How does a binder grip a surface that water already suits well? This site on the sulfur reduction protein DsrE from Sulfobacillus is rich in carboxylates, glutamines and exposed backbone, with only scattered hydrophobic side chains. Any polar group that a nanobody covers gives up water and needs a suitable partner in return.

The DsrE target sequence: MAKLLVLIVSGPNDPAKVKAGLGFSIVSQQSEQVDDVKICFFADGVEVLAPGAIQPFESLIHKVQELGIFTMACQLHAEQKHLDDVIRKEQPTIDLHYVGEDLVKALTEGYQFVSF

The starting nanobody: QVQLVESGGGLVQAGDSLTLSCAASGRSLSKYYFGWFRQHPGKEREFVASILLKIGKTYYADSVKGRFTISRDDVKNMVYLQMNSLKPEDTAVYYCAATLSGDGLERPENYAYWGQGTQVTVSS

The predicted pose of the binder on its target:
């Protein structure tokens, strides 16, 4: 059975890709053919979580949370964009941390990576 | 494939408490919502409560709020229904069910897997 890690690397200026990544995560979580789904907002994707940018994605993010999909965001990219404090405050259910070792660990645990 | 086995039903008196258990087996069980439904004689199955096994998020039918509590043990893959202040109208066959859907949790048609049921009888 598949294990999936969805990297959201596109920012809010490419909403179709962001929505596709969140939607695929939901469909995959609801599939018996997939054992686990993780989401990581990475690179420009961390911008999706900012106030003023998140609104087009809120219904999908809510569904992700209702299904219990583990969701993290890269603290390094958020810091570089000066978004780390506001994301931590406004999105407490998203695990904001330095994700590099977690991504390597997921790779060694057999997660298949898909980026959007 | 998910298999569900209910236990804990029986005959009790009004005002009593009873705990139902649902033992789940299968693959990736933590992703599932588990629901309790009940069926009164000659009626359709009606929603009682649901819980997401992974994180313990719960929903209740209005008729049981405050009296019934759904809980889980996600290590043992067990789901429980604690029923307090039981009334004769709680008499029914209670079913455990499972779904990967987060929508329409009160609708039996959204659940793919069902147990065989356990009888609860509440005498006055």
């Amino acid at each position: 059975m598949a294990k999936l890690l969805v990297l959201i690397v596109s920012g809010p200026n490419d909403p179709a890709k962001v929505k596709a990544g969140l939607g695929f995560s939901i469909v995959s979580q609801q599939s018996e053919q997939v054992d686990d789904v993780k989401i990581c907002f990475f690179a420009d994707g961390v911008e999706v979580l900012a106030p003023g940018a998140i609104q087009p994605f809120e219904s999908l993010i809510h569904k992700v949370q209702e299904l219990g999909i583990f969701t993290m965001a890269c603290q390094l990219h958020a810091e570089q964009k000066h978004l780390d404090d506001v994301i931590r405050k406004e999105q407490p259910t998203i695990d904001l941390h330095y994700v590099g070792e977690d991504l390597v660990k997921a790779l060694t645990e057999g997660y298949q990576f898909v980026s959007f | 494939q998910v298999q569900l086995v209910e236990s804990g039903g029986g005959l009790v008196q009004a005002g009593d408490s009873l705990t139902l258990s649902c033992a789940a087996s299968g693959r990736s069980l933590s992703k599932y919502y588990f629901g309790w439904f009940r069926q009164h004689p000659g009626k359709e199955r009606e929603f009682v409560a649901s819980i997401l096994l992974k994180i313990g998020k719960t929903y209740y039918a209005d008729s049981v709020k405050g009296r019934f509590t759904i809980s889980r043990d996600d290590v043992k893959n067990m789901v429980y229904l604690q029923m307090n202040s039981l009334k004769p109208e709680d008499t029914a066959v209670y079913y455990c069910a499972a779904t990967l859907s987060g929508d329409g949790l009160e609708r039996p048609e959204n659940y793919a897997y069902w147990g065989q049921g356990t009888q609860v009888t509440v005498s006055s």

Every structure and binding effect here is computed, and however plausible, none has been measured. Each variant is compared with the working design, meaning the best one so far. Residues are numbered sequentially along each chain, without an antibody numbering scheme.

## Y33F

What happens when the binder's Y33, in CDR1, loses its hydroxyl?

Prediction: Y33F strengthens the modelled interaction and joins the working design. The tyrosine hydrogen-bonds to the backbone of target E66, whereas phenylalanine rests against target L67. A plain aromatic ring probably suits this hydrophobic spot on the helix, and the old hydrogen bond may not repay the cost of taking a hydroxyl out of water.

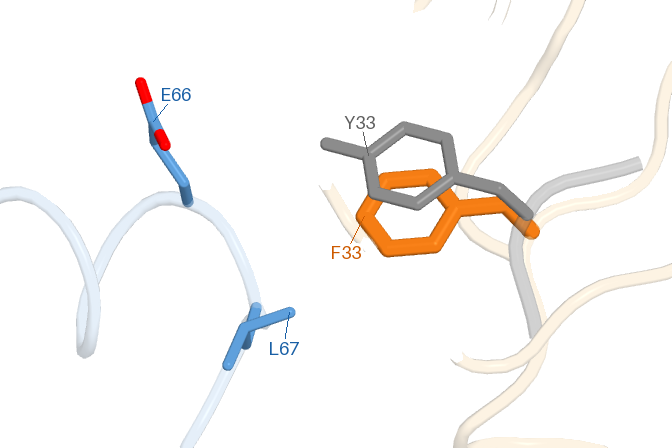
Y33F, with the old side chain in gray, the new one in orange, and target E66 and L67 in blue. Only one of the repeated predictions is pictured each time, with dashes for its possible hydrogen bonds; the text counts only contacts that most of the models share.

## K31Q

Can a neutral amide stand in for the lysine at CDR1 position 31?

Prediction: K31Q ranks far lower, so lysine stays. K31 hydrogen-bonds to the backbone of target Q29, S31 and V34 and lies against Q29. With glutamine, no reliable binding arrangement emerges. The backbone carbonyls here likely form a nest for lysine's charged tip, which a shorter, neutral side chain cannot fill.

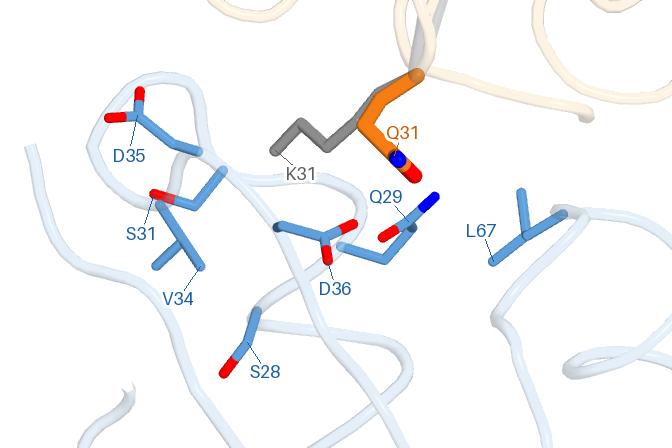
K31Q overlaid on the earlier design's pose, near target Q29, S31 and V34.

## R27A

What if R27 in CDR1 is trimmed to a methyl group?

Prediction: R27A is expected to weaken binding severely and is dropped. The arginine forms a salt bridge with target D35 and leans on target M1. Alanine offers neither the charge nor the reach, which may be why the variant cannot be placed on the target with confidence.

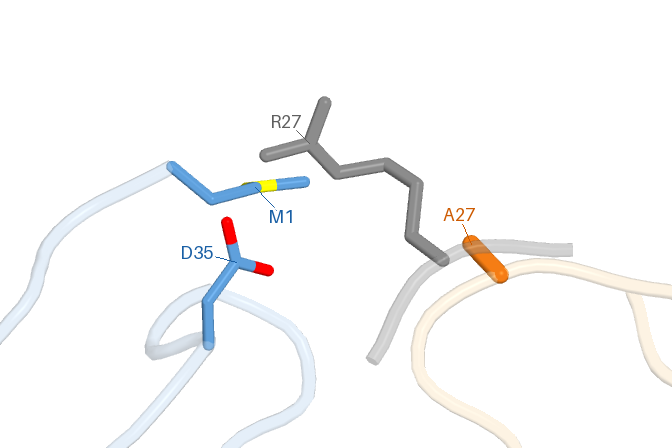
R27A beside target M1 and D35.

## D103Q

How does glutamine fare in place of the CDR3 aspartate D103?

Prediction: D103Q ranks lower, and aspartate is retained. D103 makes a salt bridge with target K63, while glutamine only grazes that lysine. Losing the charge pair is the simplest explanation, though this swap also lengthens the side chain.

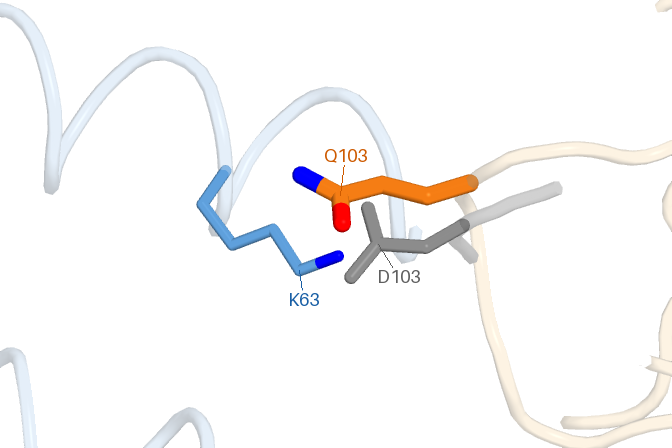
D103Q next to target K63.

## S28R

The binder's S28 faces an aspartate on the target, so what does arginine do there?

Prediction: With S28R, the modelled interaction gets weaker, and serine stays. This CDR1 serine touches target D35 and hydrogen-bonds to it. Arginine keeps the contact and forms a salt bridge, which looks like a gain on paper. However, binder R27 already pairs with D35 in the working design, and a second long cation may add crowding or repulsion.

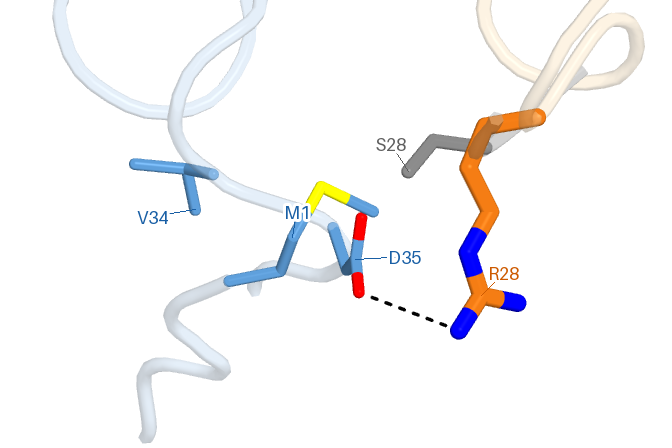
S28R with target M1, V34 and D35.

## D103N

What if binder position 103 keeps its shape but loses its charge?

Prediction: D103N is computed to weaken binding and is set aside. Asparagine still reaches target K63, but a hydrogen bond replaces the salt bridge. Since both neutral amides fall short, including this close match in size, the negative charge itself seems to matter.

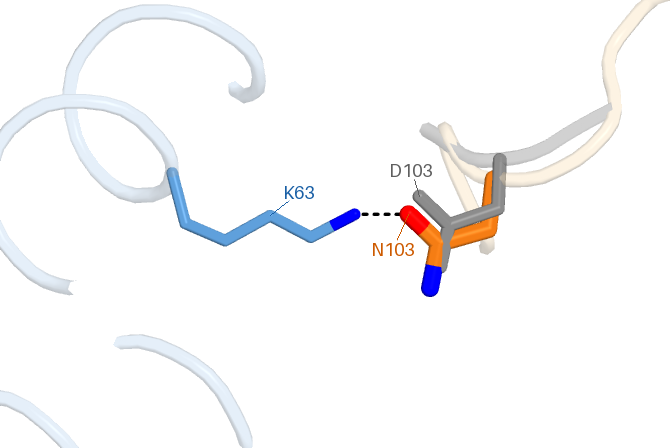
D103N alongside target K63.

## G102H

How does the interface respond to a histidine at G102 in CDR3?

Prediction: G102H ranks far lower, leaving glycine in place. Glycine scarcely meets target Q30 and L67. Histidine presses against target K63, E66 and L67 and hydrogen-bonds to E66, but the salt bridge from binder D103 to K63 disappears. The ring appears to win its contacts at the expense of a more valuable one next door.

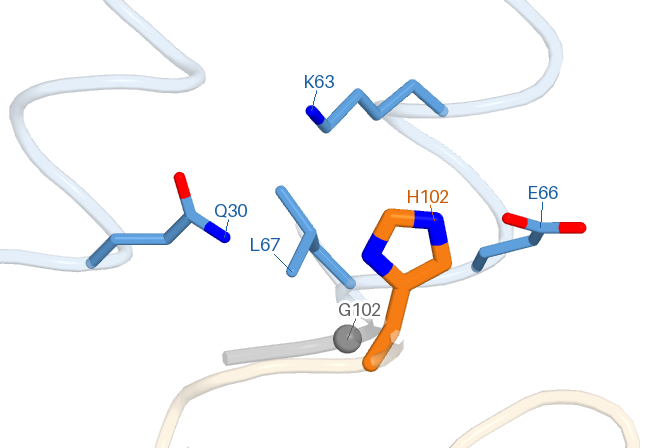
G102H among target Q30, K63, E66 and L67.

## D103W

Could a broad aromatic surface replace the charge on binder D103?

Prediction: D103W is expected to be very damaging and is discarded. The salt bridge to target K63 is no longer possible, and the complex has no dependable pose. The drop exceeds that of either amide, suggesting that bulk adds a penalty to the loss of charge.

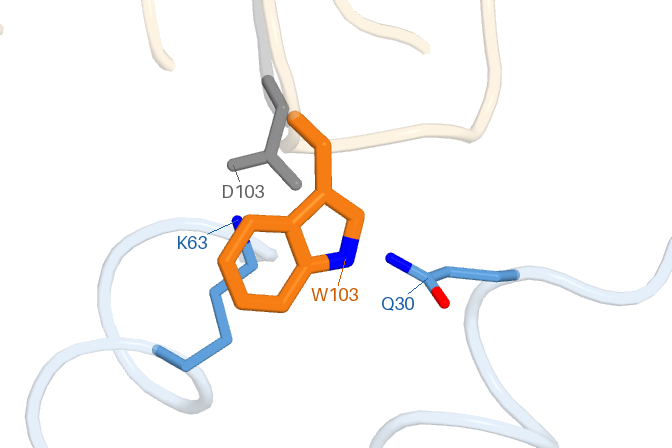
D103W near target Q30 and K63.

## L100S

The binder's L100 sits among polar target residues, so does serine suit it?

Prediction: L100S makes the modelled interaction much weaker, and leucine remains. This CDR3 leucine lies against target Q30 and E32, while the serine variant finds no convincing fit. Glutamine and glutamate have hydrocarbon stems beneath their polar tips, and serine is probably too small and polar to cover them.

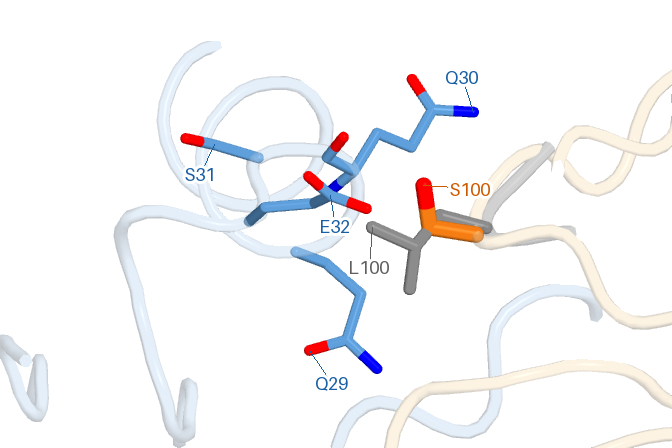
L100S superimposed on the earlier design's pose, with target Q29, Q30, S31 and E32.

## L100Y

What about a larger side chain at the same binder position?

Prediction: L100Y also ranks far lower and is not kept. Leucine's contact with target Q30 and E32 gives way to an uncertain placement of the whole binder. With both serine and tyrosine disfavored, this spot seems to call for a nonpolar group of moderate size.

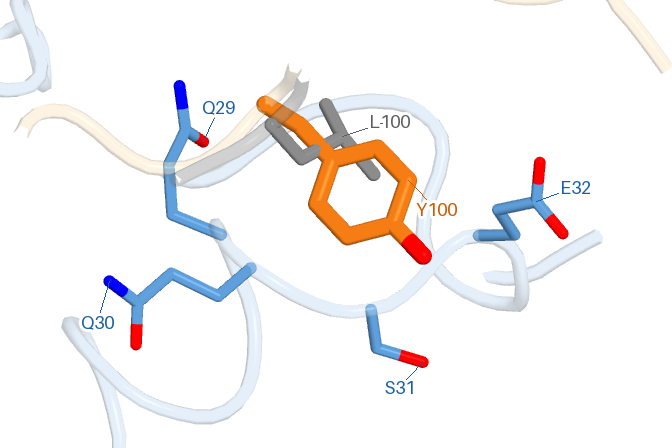
L100Y beside target Q29, Q30, S31 and E32.

## R27V

Can a branched hydrophobic residue take over from binder R27?

Prediction: R27V sharply weakens predicted binding, so arginine stays. The variant has no trustworthy pose to compare with arginine's contacts at target M1 and D35. Valine could in principle suit a methionine, but like alanine it is short and uncharged. Neither swap separates the value of length from that of charge.

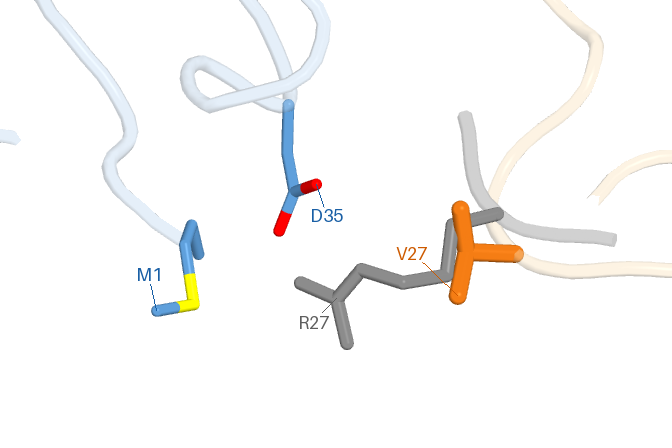
R27V laid over the earlier design's pose, with target M1 and D35.

## K54N

What follows when K54 in CDR2 becomes asparagine?

Prediction: K54N leaves the ranking about level, and the working design keeps lysine. In this comparison, lysine forms a salt bridge with target D36 and a hydrogen bond to the backbone of target G68. Asparagine preserves only the backbone bond, so the salt bridge seems to contribute little.

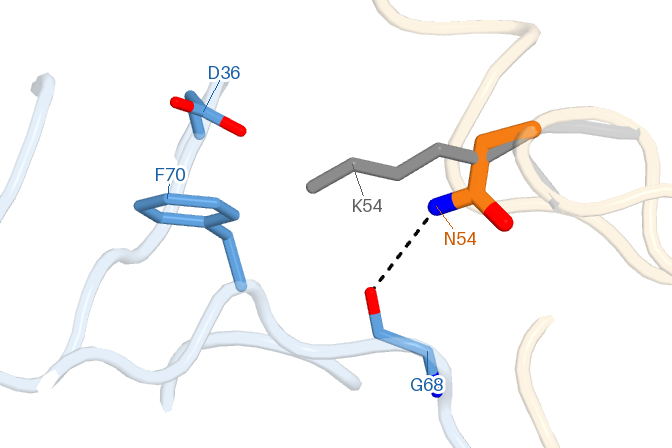
K54N with target D36, G68 and F70.

## S101L

How does leucine compare with serine at CDR3 position 101?

Prediction: S101L ranks higher and is carried forward with Y33F. Both side chains merely brush target Q30, so the contacts do not explain the gain. Leucine might help shape the loop, but that is conjecture.

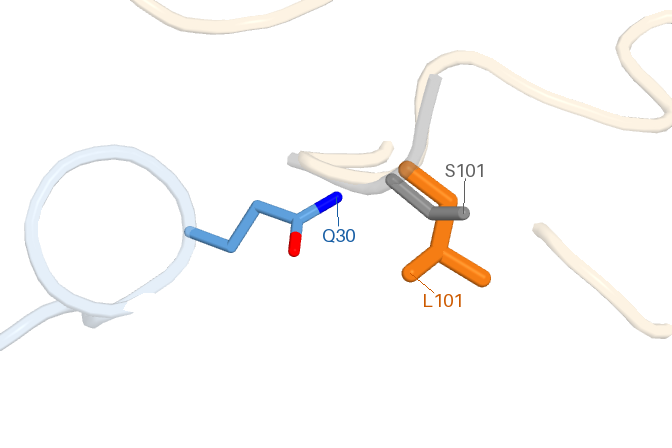
S101L next to target Q30.

## G102V

What does valine do in place of binder G102?

Prediction: G102V is computed to be advantageous and enters the working design. Glycine hardly engages the target, but valine nestles against target K63, E66 and L67, and its backbone hydrogen-bonds to target Q30. Other contacts appear too: binder I55 with target G68, binder L100 with target S31, and binder L101 with target Q30.

Unlike histidine, valine leaves the binder's D103 salt bridge intact, so it seems to fill the space without disturbing its neighbor. Histidine was tried before S101L, however, so the two swaps have different backgrounds.

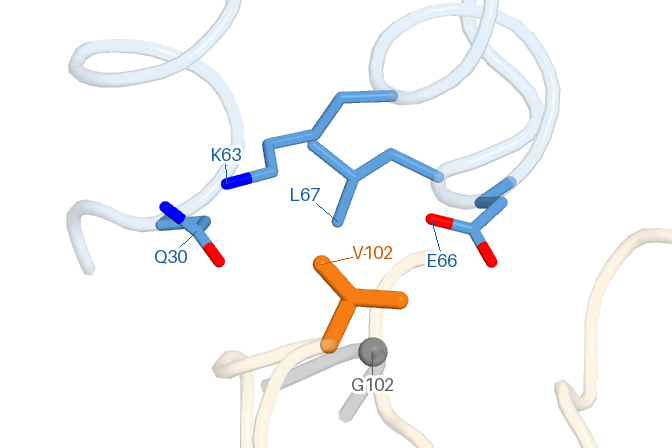
G102V among target Q30, K63, E66 and L67.

## K31R

Is arginine interchangeable with lysine at binder position 31?

Prediction: K31R greatly weakens the modelled interaction and is rejected. Lysine bonds to the backbone of target Q29, S31 and V34, whereas the arginine variant has no well-defined docking. Positive charge alone appears insufficient, perhaps because a broad, flat guanidinium cannot sit where a compact ammonium does.

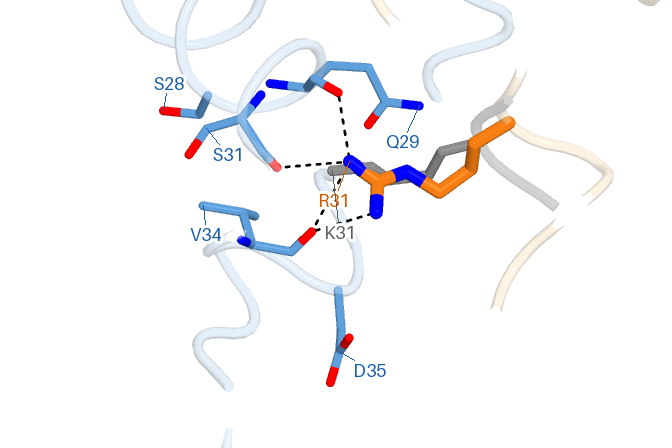
K31R near target Q29, S31 and V34.

## K31T

Can threonine's hydroxyl serve the backbone groups that binder K31 meets?

Prediction: K31T ranks far lower, and lysine again stays. No credible pose replaces the hydrogen bonds to target Q29, S31 and V34. Taken together, glutamine, arginine and threonine suggest that this site depends on lysine's combination of reach, charge and a small tip.

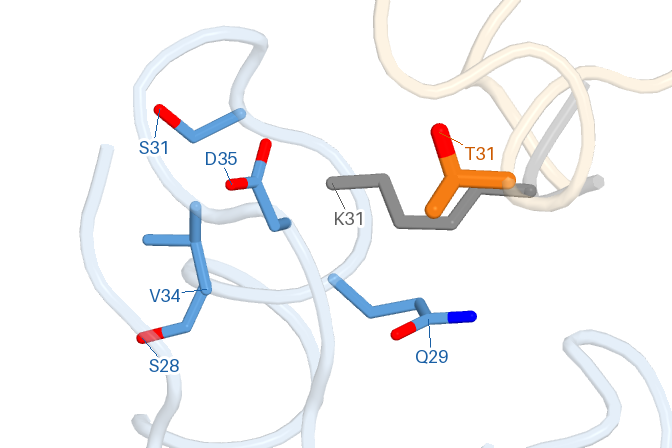
K31T overlaid on the earlier design's pose, near target Q29, S31 and V34.

## R107L

Does it matter if the CDR3 arginine R107 becomes leucine?

Prediction: R107L is expected to be tolerated, with no clear gain, so the working design is unchanged. Neither residue makes lasting contact with the target, which probably explains why such a large chemical change has so little effect.

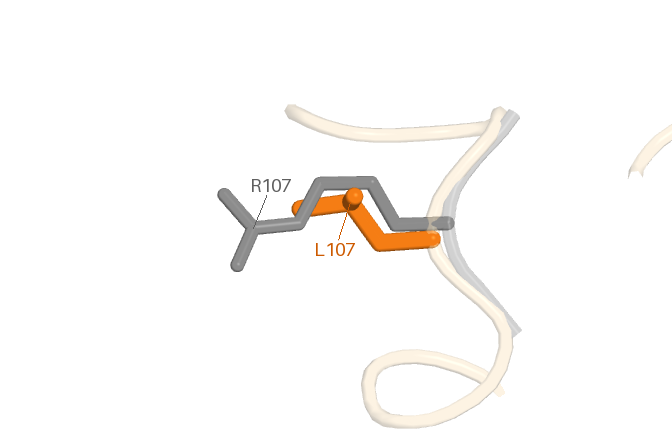
R107L, with no target residue close enough to be drawn.

## K54R

What does arginine offer at binder position 54?

Prediction: K54R leaves modelled binding much the same and is not adopted. In the current working design, lysine hydrogen-bonds to the backbone of target G68 without pairing with target D36. Arginine keeps that bond and adds the D36 salt bridge. As with K54N, the presence of this charge pair seems to make little difference.

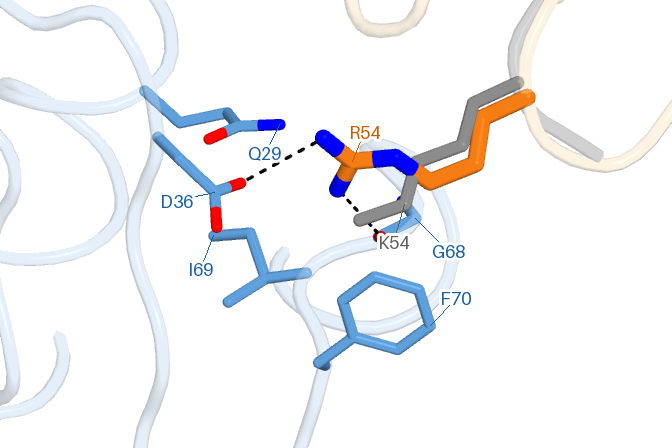
K54R with target D36, G68 and F70 among the surrounding residues.

## The resulting design

The best design overall is Y33F+S101L+G102V. It ranks far higher than the starting nanobody, and its interface is predicted with moderate confidence.

Its sequence: QVQLVESGGGLVQAGDSLTLSCAASGRSLSKYFFGWFRQHPGKEREFVASILLKIGKTYYADSVKGRFTISRDDVKNMVYLQMNSLKPEDTAVYYCAATLLVDGLERPENYAYWGQGTQVTVSS

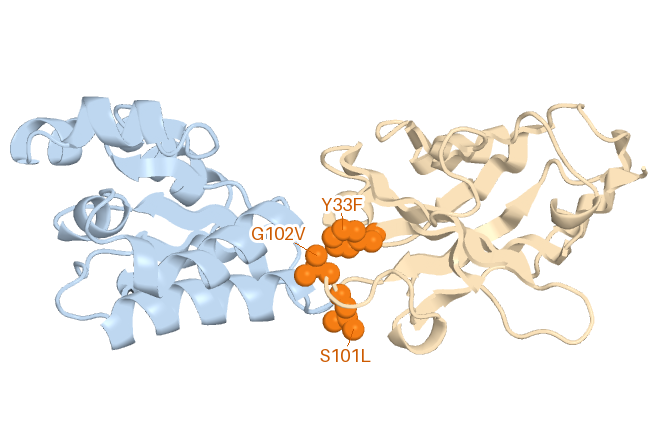
The whole final complex, with the target in pale blue, the binder in pale orange and the side chains of Y33F+S101L+G102V as orange spheres.

## What this target wants

The predictions favor closely matched polar anchors with modest hydrophobic groups between them. In the binder's CDR1, that means lysine at 31 for the backbone of target Q29, S31 and V34, arginine at 27 for target M1 and D35, and a small hydrogen-bonding serine at 28. In CDR3, it means leucine at 100 against target Q30 to E32, and a negatively charged aspartate at 103 for target K63.

Around target L67, the models prefer nonpolar side chains: phenylalanine at binder position 33 and a compact valine at 102. Leucine at 101 is also favored, for less obvious reasons. Binder positions 54 and 107 accept the swaps tried, with every residue tested at 54 keeping the bond to the target's G68 backbone.

The predictions argue against replacing binder K31, even with arginine, as well as shortening R27, neutralizing D103, or putting serine or tyrosine at 100. They also disfavor arginine at 28 and histidine at 102, where a contact that looks attractive alone sits right beside an existing salt bridge.